# Designing a minibinder against a DUF4174 domain-containing protein

The target is a DUF4174 domain-containing protein from Paracoccaceae, and the binder is a 67-residue minibinder.

Target sequence: MKFVTSILFTALCATHVVASDADTIFLDVTPSTDIGAYEWQNRVLVVFANSDRDPRLQDQLAMINEEVEALRERDVVVAIDTNPAMKSKLRTTFRPHGFMILLIGKDGHKALRKPFPWDIREISRTIDKMPMRQQEMRQDN

Starting binder sequence: GIGEYYDKDDYYYFYDRESGRWYYIRLEELNRRFMEYVKEQGVDEEDENQNYDKYLELFLEYLARQQ

Predicted complex (target, then binder):
Amino acid sequence: MKFVTSILFTALCATHVVASDADTIFLDVTPSTDIGAYEWQNRVLVVFANSDRDPRLQDQLAMINEEVEALRERDVVVAIDTNPAMKSKLRTTFRPHGFMILLIGKDGHKALRKPFPWDIREISRTIDKMPMRQQEMRQDN
Amino acid sequence: GIGEYYDKDDYYYFYDRESGRWYYIRLEELNRRFMEYVKEQGVDEEDENQNYDKYLELFLEYLARQQ
Repeated sequence: MKFVTSILFTALCATHVVASDADTIFLDVTPSTDIGAYEWQNRVLVVFANSDRDPRLQDQLAMINEEVEALRERDVVVAIDTNPAMKSKLRTTFRPHGFMILLIGKDGHKALRKPFPWDIREISRTIDKMPMRQQEMRQDN
Repeated sequence: GIGEYYDKDDYYYFYDRESGRWYYIRLEELNRRFMEYVKEQGVDEEDENQNYDKYLELFLEYLARQQ
């Protein structure tokens, strides 16, 4: 019976529907990306570097990838911008120099700026002091 | 004020409109001296975070005036 075999084969193909397609916290950054679109919804961790080979960028990305769940729990999305020549809206808005990270609250408040990599635990502590974060934790939703 | 600027490799380039000249500085030195400048000006962390672009511009103007 061909259809029974086909159904079984289709079920096997469906097993590659992947948990690895889980929500990514990384934004698709384009020249027109505007963090104002995330106001009242997400906190934004913006990471600027002058190239994708910058060792500080590599260190920061490694820390982020080890602590994705801590960032996701806090509604953080990550915007990476590694091409100064593109003169993206992110760069014209924030005017970075060299490697720089910014943490932007849901209200647009610039809560943290570092010209060097910063530990996700420290970023999380900064977020957890925000009144809106404390309210979110009380509401459990 | 400071006009056009860009990062390239390990250098930061900026145009000072008052002098009409381009300047450059290594990014590592820029970072170090900017941190020192904001401390010397008594700028607290909150003020620096909200007004980073203002303080960077003031600092670049300061660099352009140095001998």

Every structure and every change in binding described here was computed, with a structure prediction model's interface score as the judge; nothing was measured in the lab.

## p.Tyr12Arg/p.Glu45Gln/p.Asp53Trp

The first candidate carried three substitutions. In the parent sequence, the binder's Tyr12, on the second strand, packed against the target's His97. Glu45, on the second helix, formed a salt bridge with the target's Lys114, while Asp53, further along that helix, only grazed the target's Arg95.

By the score, the candidate was far inferior, and the parent sequence was kept. The model gave no reliable placement for the new side chains, so their contacts can't be read. Glutamine has no charge to offer Lys114, which may have contributed, but the three substitutions can't be told apart.

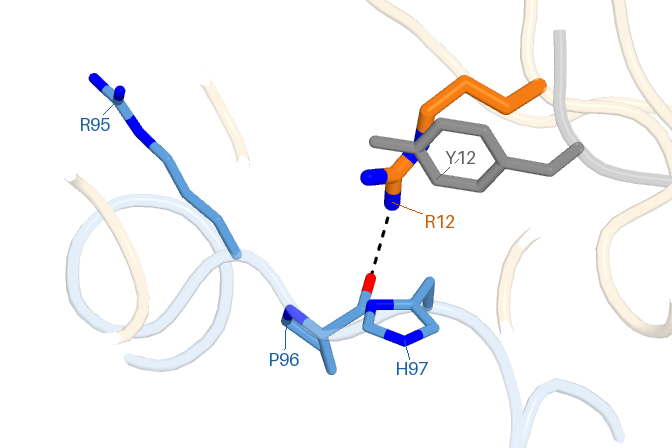
p.Tyr12Arg near the target's Arg95, Pro96 and His97, with the old side chain in gray, the new one in orange and the target's residues in blue. Here and below, any dashes link polar atoms that lie close in one sampled model; a bond that most other predictions lack is treated as absent in the text.

## p.Tyr5His/p.Leu30Glu/p.Glu45Asp

This candidate also combined three substitutions. Tyr5, on the binder's first strand, packed on the target's Arg95. Leu30, on the first helix, packed on His97, and Glu45 held its salt bridge with Lys114.

The predicted result was again far inferior, and the parent sequence stayed in place. No trustworthy pose came out of the model. Aspartate keeps the charge of glutamate but is shorter, so the pairing with Lys114 may have suffered; how much each substitution mattered is unknown.

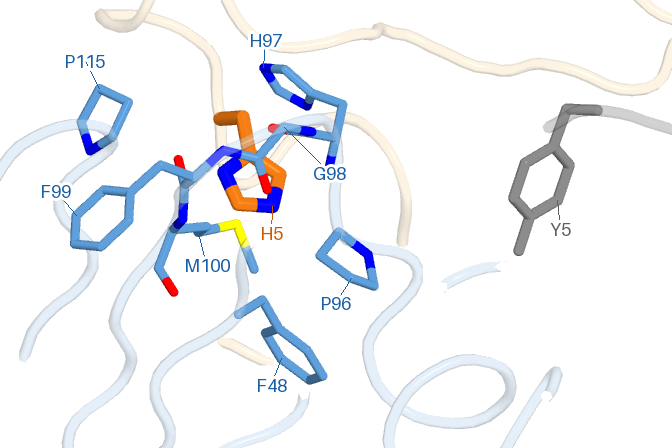
p.Tyr5His, laid onto the earlier design's pose, with the target's Phe48, Pro96, His97, Gly98, Phe99, Met100 and Pro115.

## p.Gln50Met

Here a single residue changed. Gln50, on the binder's second helix, hydrogen-bonded to the target's His109 and to the backbone of Lys110, and packed against both residues.

Methionine at this position scored far inferior to the parent sequence, which was retained. The model was too unsure of the complex to show what methionine touched. The likely reason is polarity: methionine is about as long as glutamine but can't replace its hydrogen bonds.

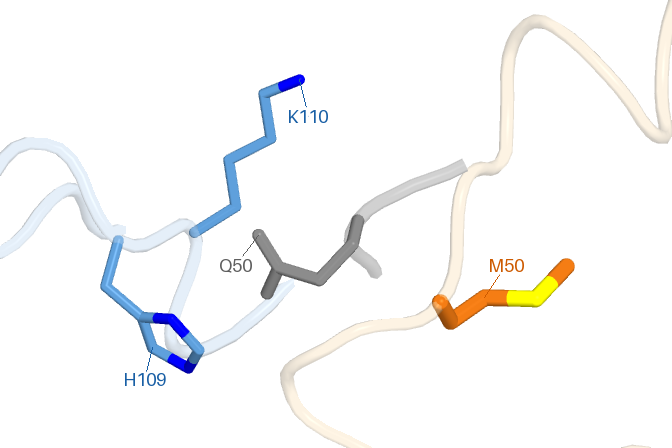
p.Gln50Met, laid onto the earlier design's pose, with the target's His109 and Lys110.

## p.Asn49Gln

Asn49 is the neighbor of Gln50 on the second helix. Its side chain hydrogen-bonded to the backbone of the target's Ala111 and packed on Leu112. Glutamine has the same amide group on a side chain one carbon longer.

The candidate was inferior by the score, though not drastically, and the parent sequence was unchanged. Its modelled pose was too uncertain to read contacts from. Since the chemistry is otherwise the same, the extra length probably fits this spot less well.

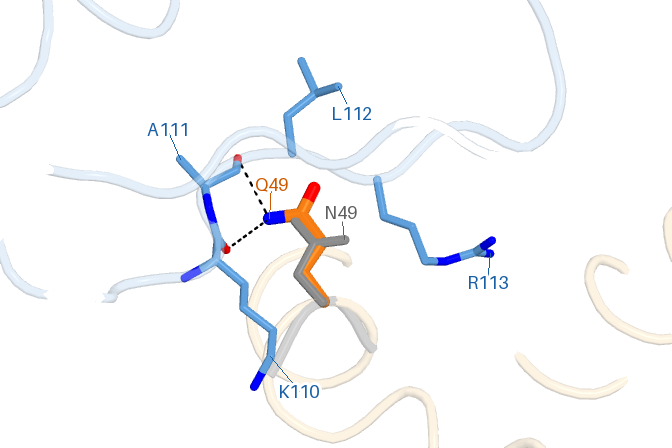
p.Asn49Gln with the target's Lys110, Ala111, Leu112 and Arg113.

## p.Leu27Thr

Leu27, on the binder's first helix, packed on the target's His97 and Gly98. Threonine is smaller and more polar.

The candidate came out level with the parent sequence, which was kept. Threonine made only slight contact with His97 and Gly98. That so much packing could go without a predicted cost suggests that Leu27 contributed little here.

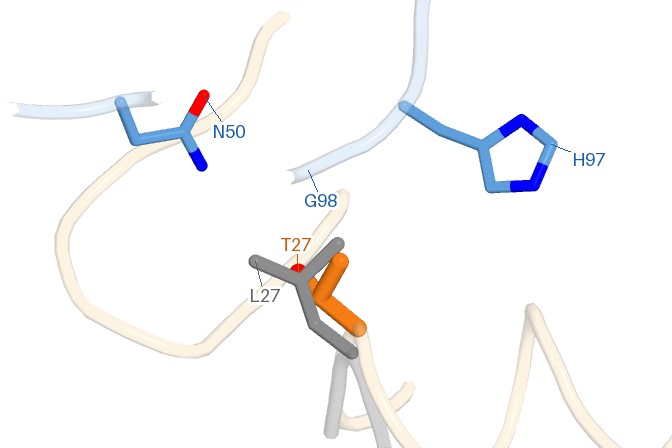
p.Leu27Thr with the target's Asn50, His97 and Gly98.

## p.Glu46Asn

Glu46, on the second helix, hydrogen-bonded to the target's His109. Asparagine is shorter and carries no charge.

By the score this was far inferior, and the substitution was not carried forward. The model found no dependable arrangement for asparagine. Either the lost length or the lost charge could be responsible, and this candidate alone can't say which.

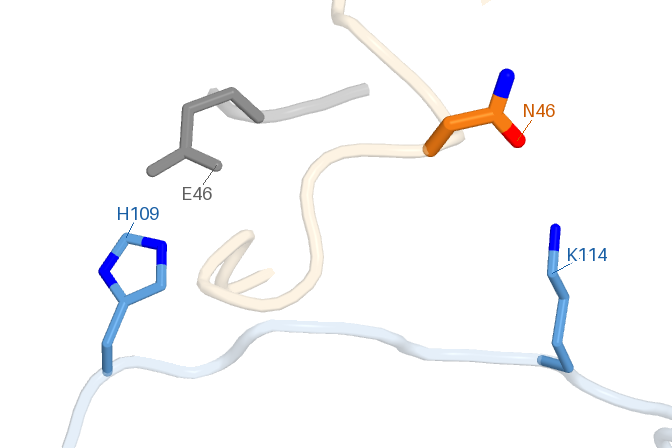
p.Glu46Asn, laid onto the earlier design's pose, with the target's His109 and Lys114.

## p.Tyr12Leu/p.Asn31Gln/p.Leu56Phe

Three substitutions came together. Tyr12 packed on the target's His97, Asn31 on the first helix hydrogen-bonded to the same histidine, and Leu56 on the second helix made only marginal contact with Arg95 and His97.

The candidate was superior by the score and became the new parent sequence. Leu12 still packed on His97, Gln31 hydrogen-bonded to the backbone of His97 and packed on Pro115, and Phe56 now packed on His97. Tyr5 and Asp7, both on the first strand, also gained contacts with His97, while Asp7 gave up those with Asn50, Pro84 and the backbone of Gly98. The modelled contacts had gathered around His97, but the gain belongs to the trio, not to any one member.

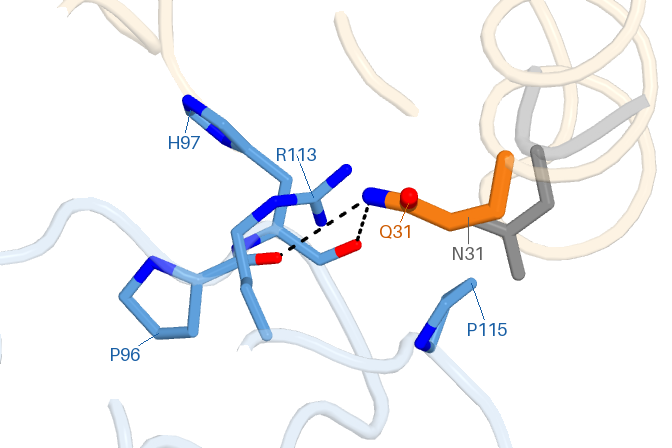
p.Asn31Gln with the target's Pro96, His97, Arg113 and Pro115.

## p.Glu46Leu

Glu46 still hydrogen-bonded to the target's His109 in the new parent sequence. Leucine takes away both the charge and the ability to hydrogen-bond.

The prediction was far inferior, so the parent sequence stood. No new contacts could be assigned with any confidence. A nonpolar side chain can't replace the hydrogen bond to His109, which is the probable reason.

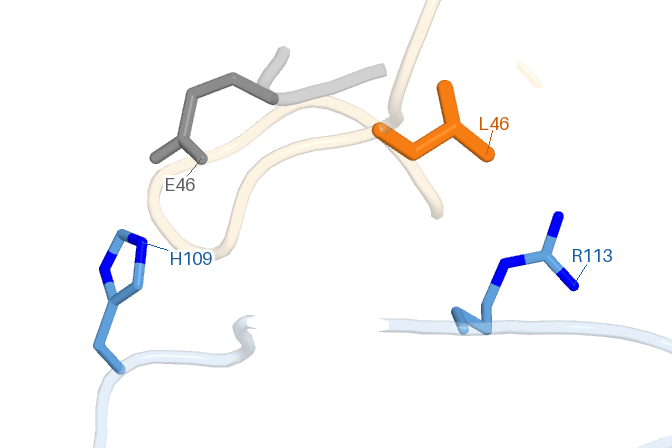
p.Glu46Leu, laid onto the earlier design's pose, with the target's His109 and Arg113.

## p.Met35Leu/p.Glu46Pro/p.Tyr52Met

Met35, on the first helix, packed on the target's Pro115 and Phe116. Glu46 hydrogen-bonded to His109, and Tyr52, on the second helix, packed on Arg113.

This candidate scored far inferior and was set aside. The model offered no convincing pose. Proline tends to disrupt helices and can't supply the lost hydrogen bond, so it is a plausible culprit, but the other two substitutions can't be cleared.

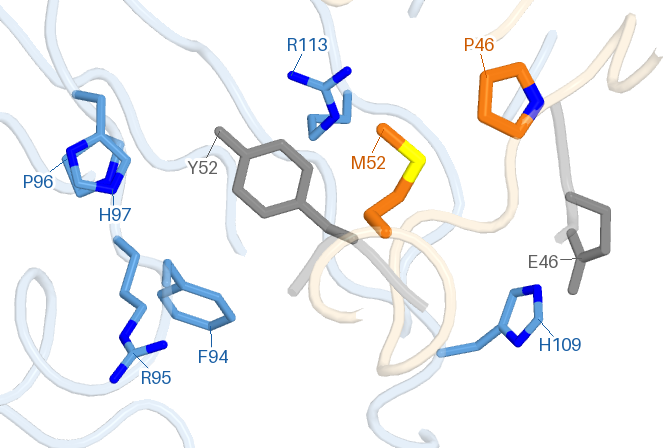
p.Tyr52Met and p.Glu46Pro, laid onto the earlier design's pose, with the target's Phe94, Arg95, Pro96, His97, His109 and Arg113.

## p.Glu46Asp

Once more the residue was Glu46, with its hydrogen bond to the target's His109. Aspartate preserves the negative charge and shortens the side chain by one carbon.

The outcome was far inferior by the score, and glutamate remained. The placement of aspartate was too doubtful to interpret. Charge alone was apparently not enough; taken with the asparagine and leucine results, this suggests that the position needs both reach and a polar end.

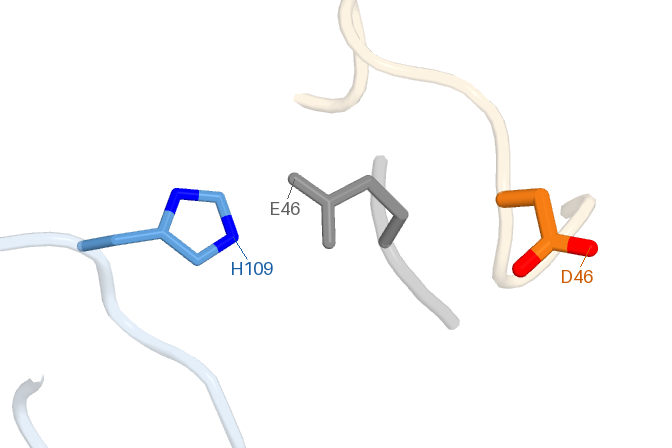
p.Glu46Asp, laid onto the earlier design's pose, with the target's His109.

## p.Asp53His

Asp53, on the second helix, had only faint contact with the target's Arg95. Histidine is larger and aromatic, and mostly lacks aspartate's negative charge.

The candidate was predicted far inferior, and the parent sequence was kept. This happened even though His53 made more contacts: it hydrogen-bonded to Arg95 and to the backbone of Phe94, and packed on both. Asp7 gained hydrogen bonds to Asn50 and the backbone of Gly98, while Tyr5 lost its hydrogen bond to Arg95. The contacts don't account for so large a drop, though losing a negative charge near Arg95 may have played a part.

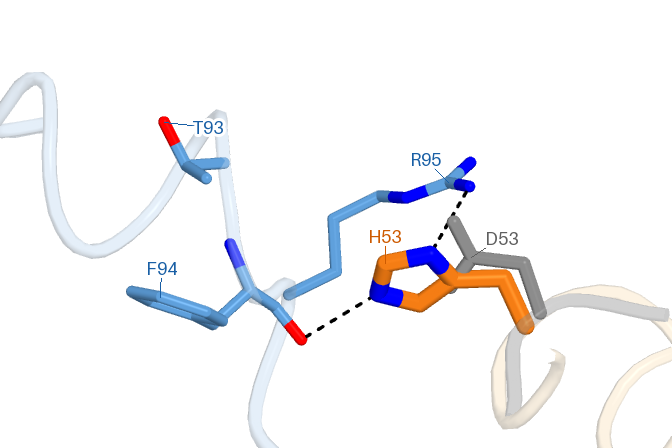
p.Asp53His with the target's Thr93, Phe94 and Arg95.

## p.Phe56Tyr

Phe56, on the second helix, packed on the target's His97. Tyrosine adds just one hydroxyl group to the same ring.

By the score, the candidate was far inferior, and phenylalanine stayed. Tyr56 still packed on His97, but Asp7 lost both its hydrogen bond to and its packing on that histidine, and Leu12 lost its packing there too. Asp7 hydrogen-bonded to Asn50 instead. The added polar group may be poorly tolerated at this spot.

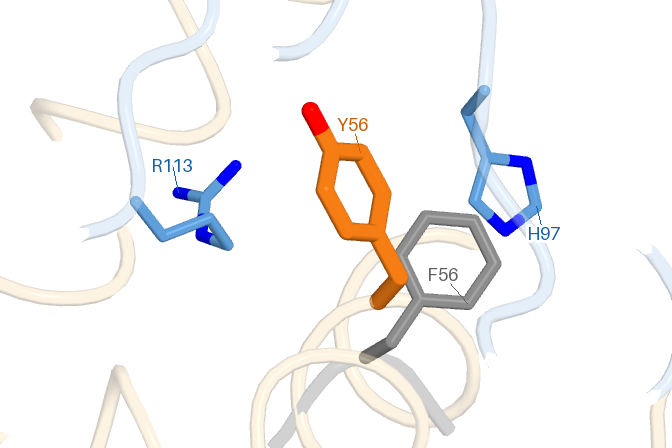
p.Phe56Tyr with the target's His97 and Arg113.

## p.Leu30Gln

Leu30, on the first helix, had packed on the target's His97 in the starting design, but in the current parent sequence it scarcely reached it. Glutamine is polar and uncharged.

This candidate was superior by the score and became the parent sequence. Gln30 hydrogen-bonded to the backbone of His97. Nearby, Gln31 gained a hydrogen bond to the backbone of Phe99 and Tyr52 packed on His97, while Leu12 lost its packing on His97 and Glu57 its salt bridge with Arg95. The new hydrogen bond probably outweighed what little leucine had provided.

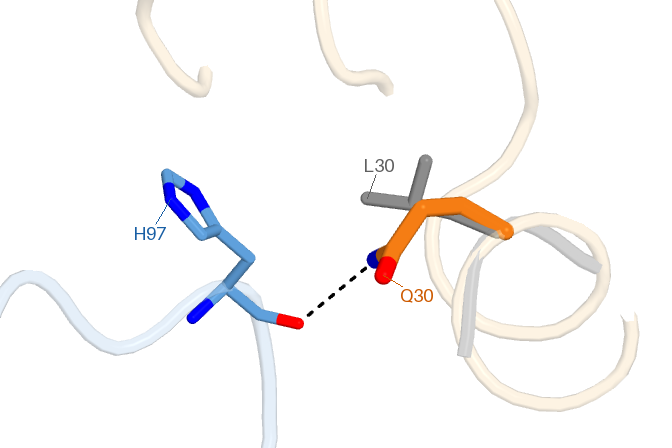
p.Leu30Gln, with the old binder laid onto the new pose, and the target's His97.

## p.Gln50Leu

Gln50 kept its hydrogen bonds to the target's His109 and the backbone of Lys110, along with its packing on both. Leucine is nonpolar and slightly shorter.

The substitution was far inferior by the score, and the parent sequence was retained. As with methionine, the model gave no secure pose. The same explanation fits both: a nonpolar side chain can't make glutamine's hydrogen bonds.

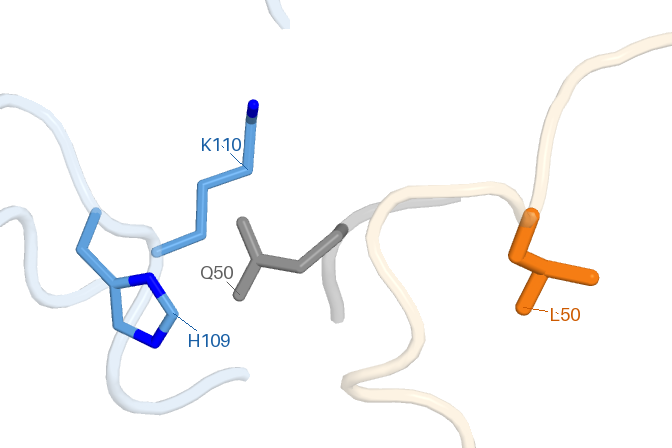
p.Gln50Leu, laid onto the earlier design's pose, with the target's His109 and Lys110.

## p.Leu12Gln

Leu12, on the second strand, now had little contact with the target's His97. Glutamine offered a polar side chain in its place.

The candidate proved far inferior by the score and was dropped. Gln12 did hydrogen-bond to His97, Asp7 gained a hydrogen bond to the backbone of Gly98, and Glu57 regained its salt bridge with Arg95. Against that, Tyr5 lost its packing on Arg95, Leu27 its packing on His97, and Gln30 its hydrogen bond to the His97 backbone. A polar side chain seems to suit this position poorly, even when it finds a partner.

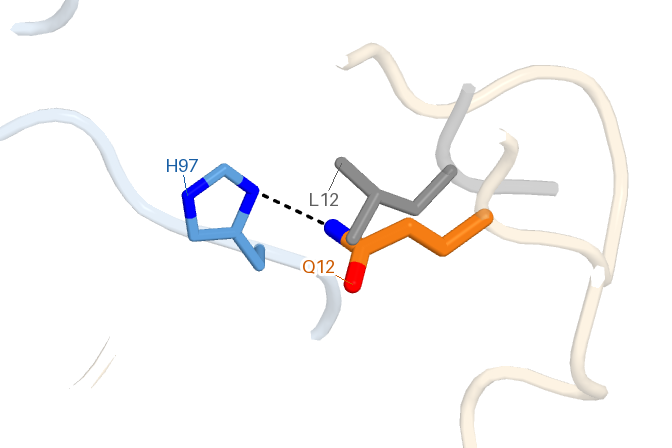
p.Leu12Gln with the target's His97.

## p.Glu48Tyr

Glu48, on the second helix, formed a salt bridge with the target's Arg113. Tyrosine trades the charge for an aromatic ring.

The candidate was superior by the score and was adopted as the parent sequence. Tyr48 packed on Arg113, Asn49 gained a hydrogen bond to the backbone of Ala111 and packing on Leu112, and Gln31 packed on Gly98. Tyr52 lost its packing on His97. Aromatic rings can stack well on arginine, which probably made up for the lost salt bridge.

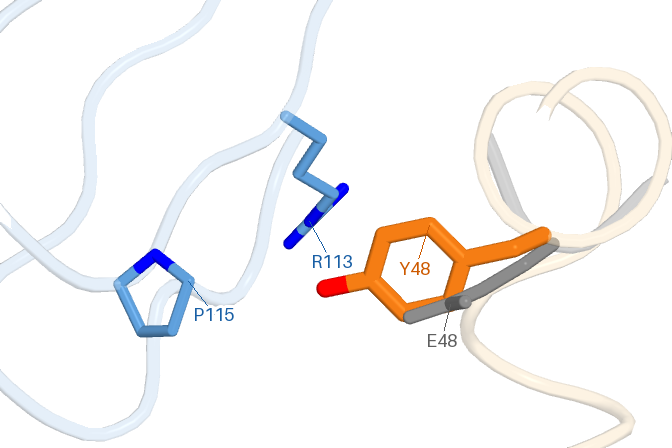
p.Glu48Tyr with the target's Arg113 and Pro115.

## p.Tyr5Glu/p.Asp9His/p.Asn49Asp

Tyr5 hydrogen-bonded to the target's Arg95 and packed on Arg95 and His97. Asp9, in a loop, brushed against Asn50. Asn49 hydrogen-bonded to the backbone of Ala111 and Arg113 and packed on Leu112.

Together the substitutions were inferior by the score, and the parent sequence held. Glu5 formed a salt bridge with Arg95 and both hydrogen-bonded to and packed on His97, while His9 had no lasting contact. Asp49 kept its packing on Leu112 and its hydrogen bond to the Arg113 backbone but lost the one to Ala111. Elsewhere, Gln31 lost its hydrogen bond to the His97 backbone, although Asp7, Leu12 and Tyr52 each gained a contact. The share of each substitution remains open.

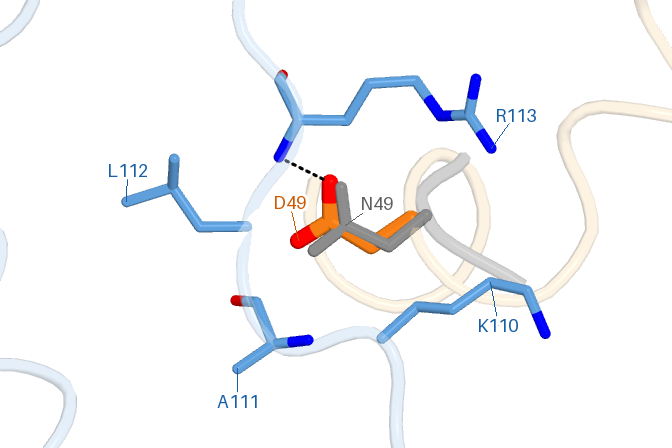
p.Asn49Asp with the target's Lys110, Ala111, Leu112 and Arg113.

## p.Leu12Met/p.Glu45Asp/p.Gln50Trp

Leu12 lay near the target's His97 with little contact. Glu45 formed its salt bridge with Lys114, and Gln50 hydrogen-bonded to His109 and the Lys110 backbone while packing on both residues.

The candidate was far inferior by the score, leaving the parent sequence as it was. Its pose was too uncertain to describe. Tryptophan is much bulkier than glutamine and can't replicate its hydrogen bonds, which may explain part of the loss, but the other two substitutions could have contributed.

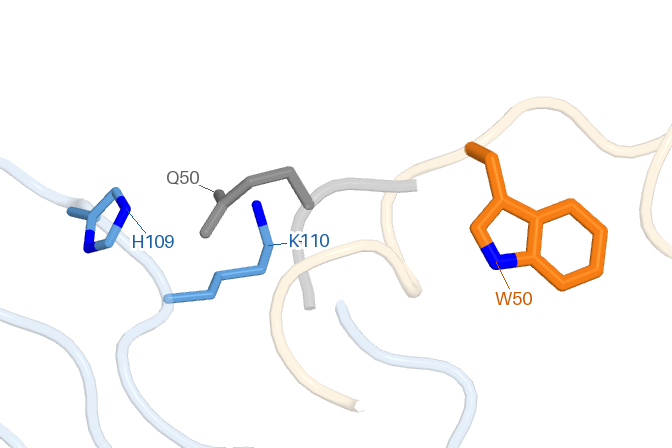
p.Gln50Trp, laid onto the earlier design's pose, with the target's His109 and Lys110.

## p.Asp7Ser

Asp7, on the first strand, hydrogen-bonded to the target's His97 and packed on it. Serine is smaller and uncharged.

By the score, the candidate was inferior, and aspartate was kept. Ser7 still hydrogen-bonded to His97 but no longer packed on it. Leu12 gained packing on His97, whereas Gln30 lost its hydrogen bond to the His97 backbone and Gln31 its packing on Gly98. Serine's smaller size and missing charge probably both weakened the predicted hold on His97.

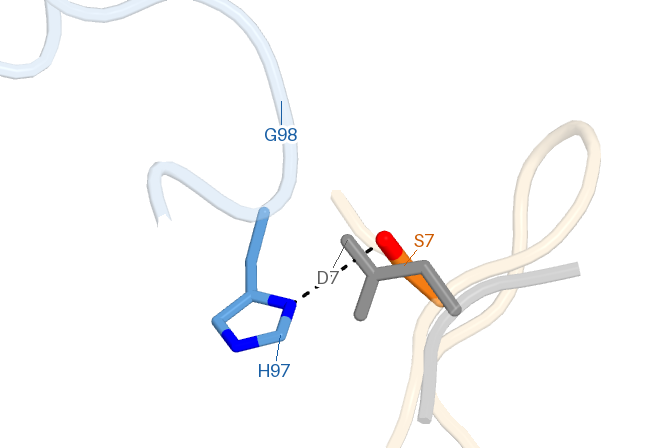
p.Asp7Ser with the target's His97 and Gly98.

## The best sequence

The overall best was the p.Glu48Tyr candidate, which also carried p.Tyr12Leu, p.Leu30Gln, p.Asn31Gln and p.Leu56Phe. It was far superior to the starting design by the score, and its interface was predicted with confidence.

Final binder sequence: GIGEYYDKDDYLYFYDRESGRWYYIRLEEQQRRFMEYVKEQGVDEEDYNQNYDKYFELFLEYLARQQ

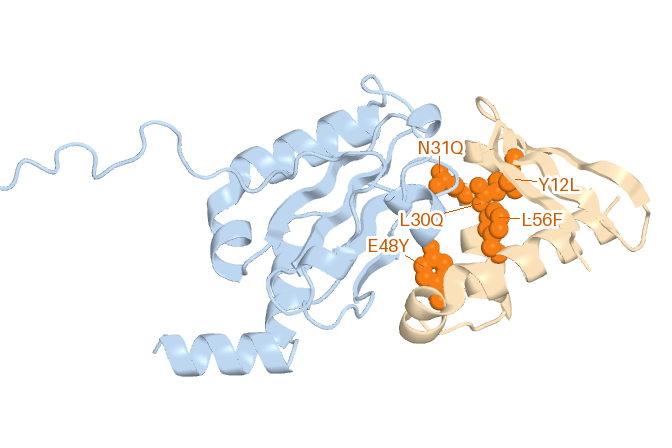
The whole final complex, with the target in pale blue, the binder in pale orange and the side chains that differ from the start as orange spheres.

## What this target wants from a binder

The predictions favor a binder that surrounds the target's His97 and lines its second helix up along the stretch from His109 to Lys114.

That helix appears the least forgiving. Position 46 favors glutamate, facing His109: shorter or nonpolar replacements all scored far inferior. Position 50 favors glutamine, whose hydrogen bonds to His109 and the Lys110 backbone no nonpolar side chain replaced. Position 49 favors asparagine; glutamine was inferior, and aspartate was too, though only in company. Position 48 favors an aromatic ring against Arg113. Glutamate at 45 pairs with Lys114, but its replacements were never tried alone, so its importance is only suggested.

Around His97, position 56 favors phenylalanine without an added hydroxyl, and position 7 favors aspartate over serine. Position 30 favors neutral, polar glutamine over leucine; glutamate failed there only alongside other changes. Position 12 favors leucine over glutamine, while methionine and arginine were tested only in combinations. Glutamine at 31 came in with a successful trio, so its own value is unproven, as is that of tyrosine at 5, whose replacements also came in groups. Position 27 seems tolerant, at least of threonine in the starting design.

What to avoid, on these predictions, is nonpolar side chains opposite His109 and Lys110, polar ones at positions 12 and 56, and replacing Asp53 near Arg95. That last case is also a caution: histidine there gained contacts and still scored far inferior, so a longer list of contacts doesn't guarantee a better predicted binder.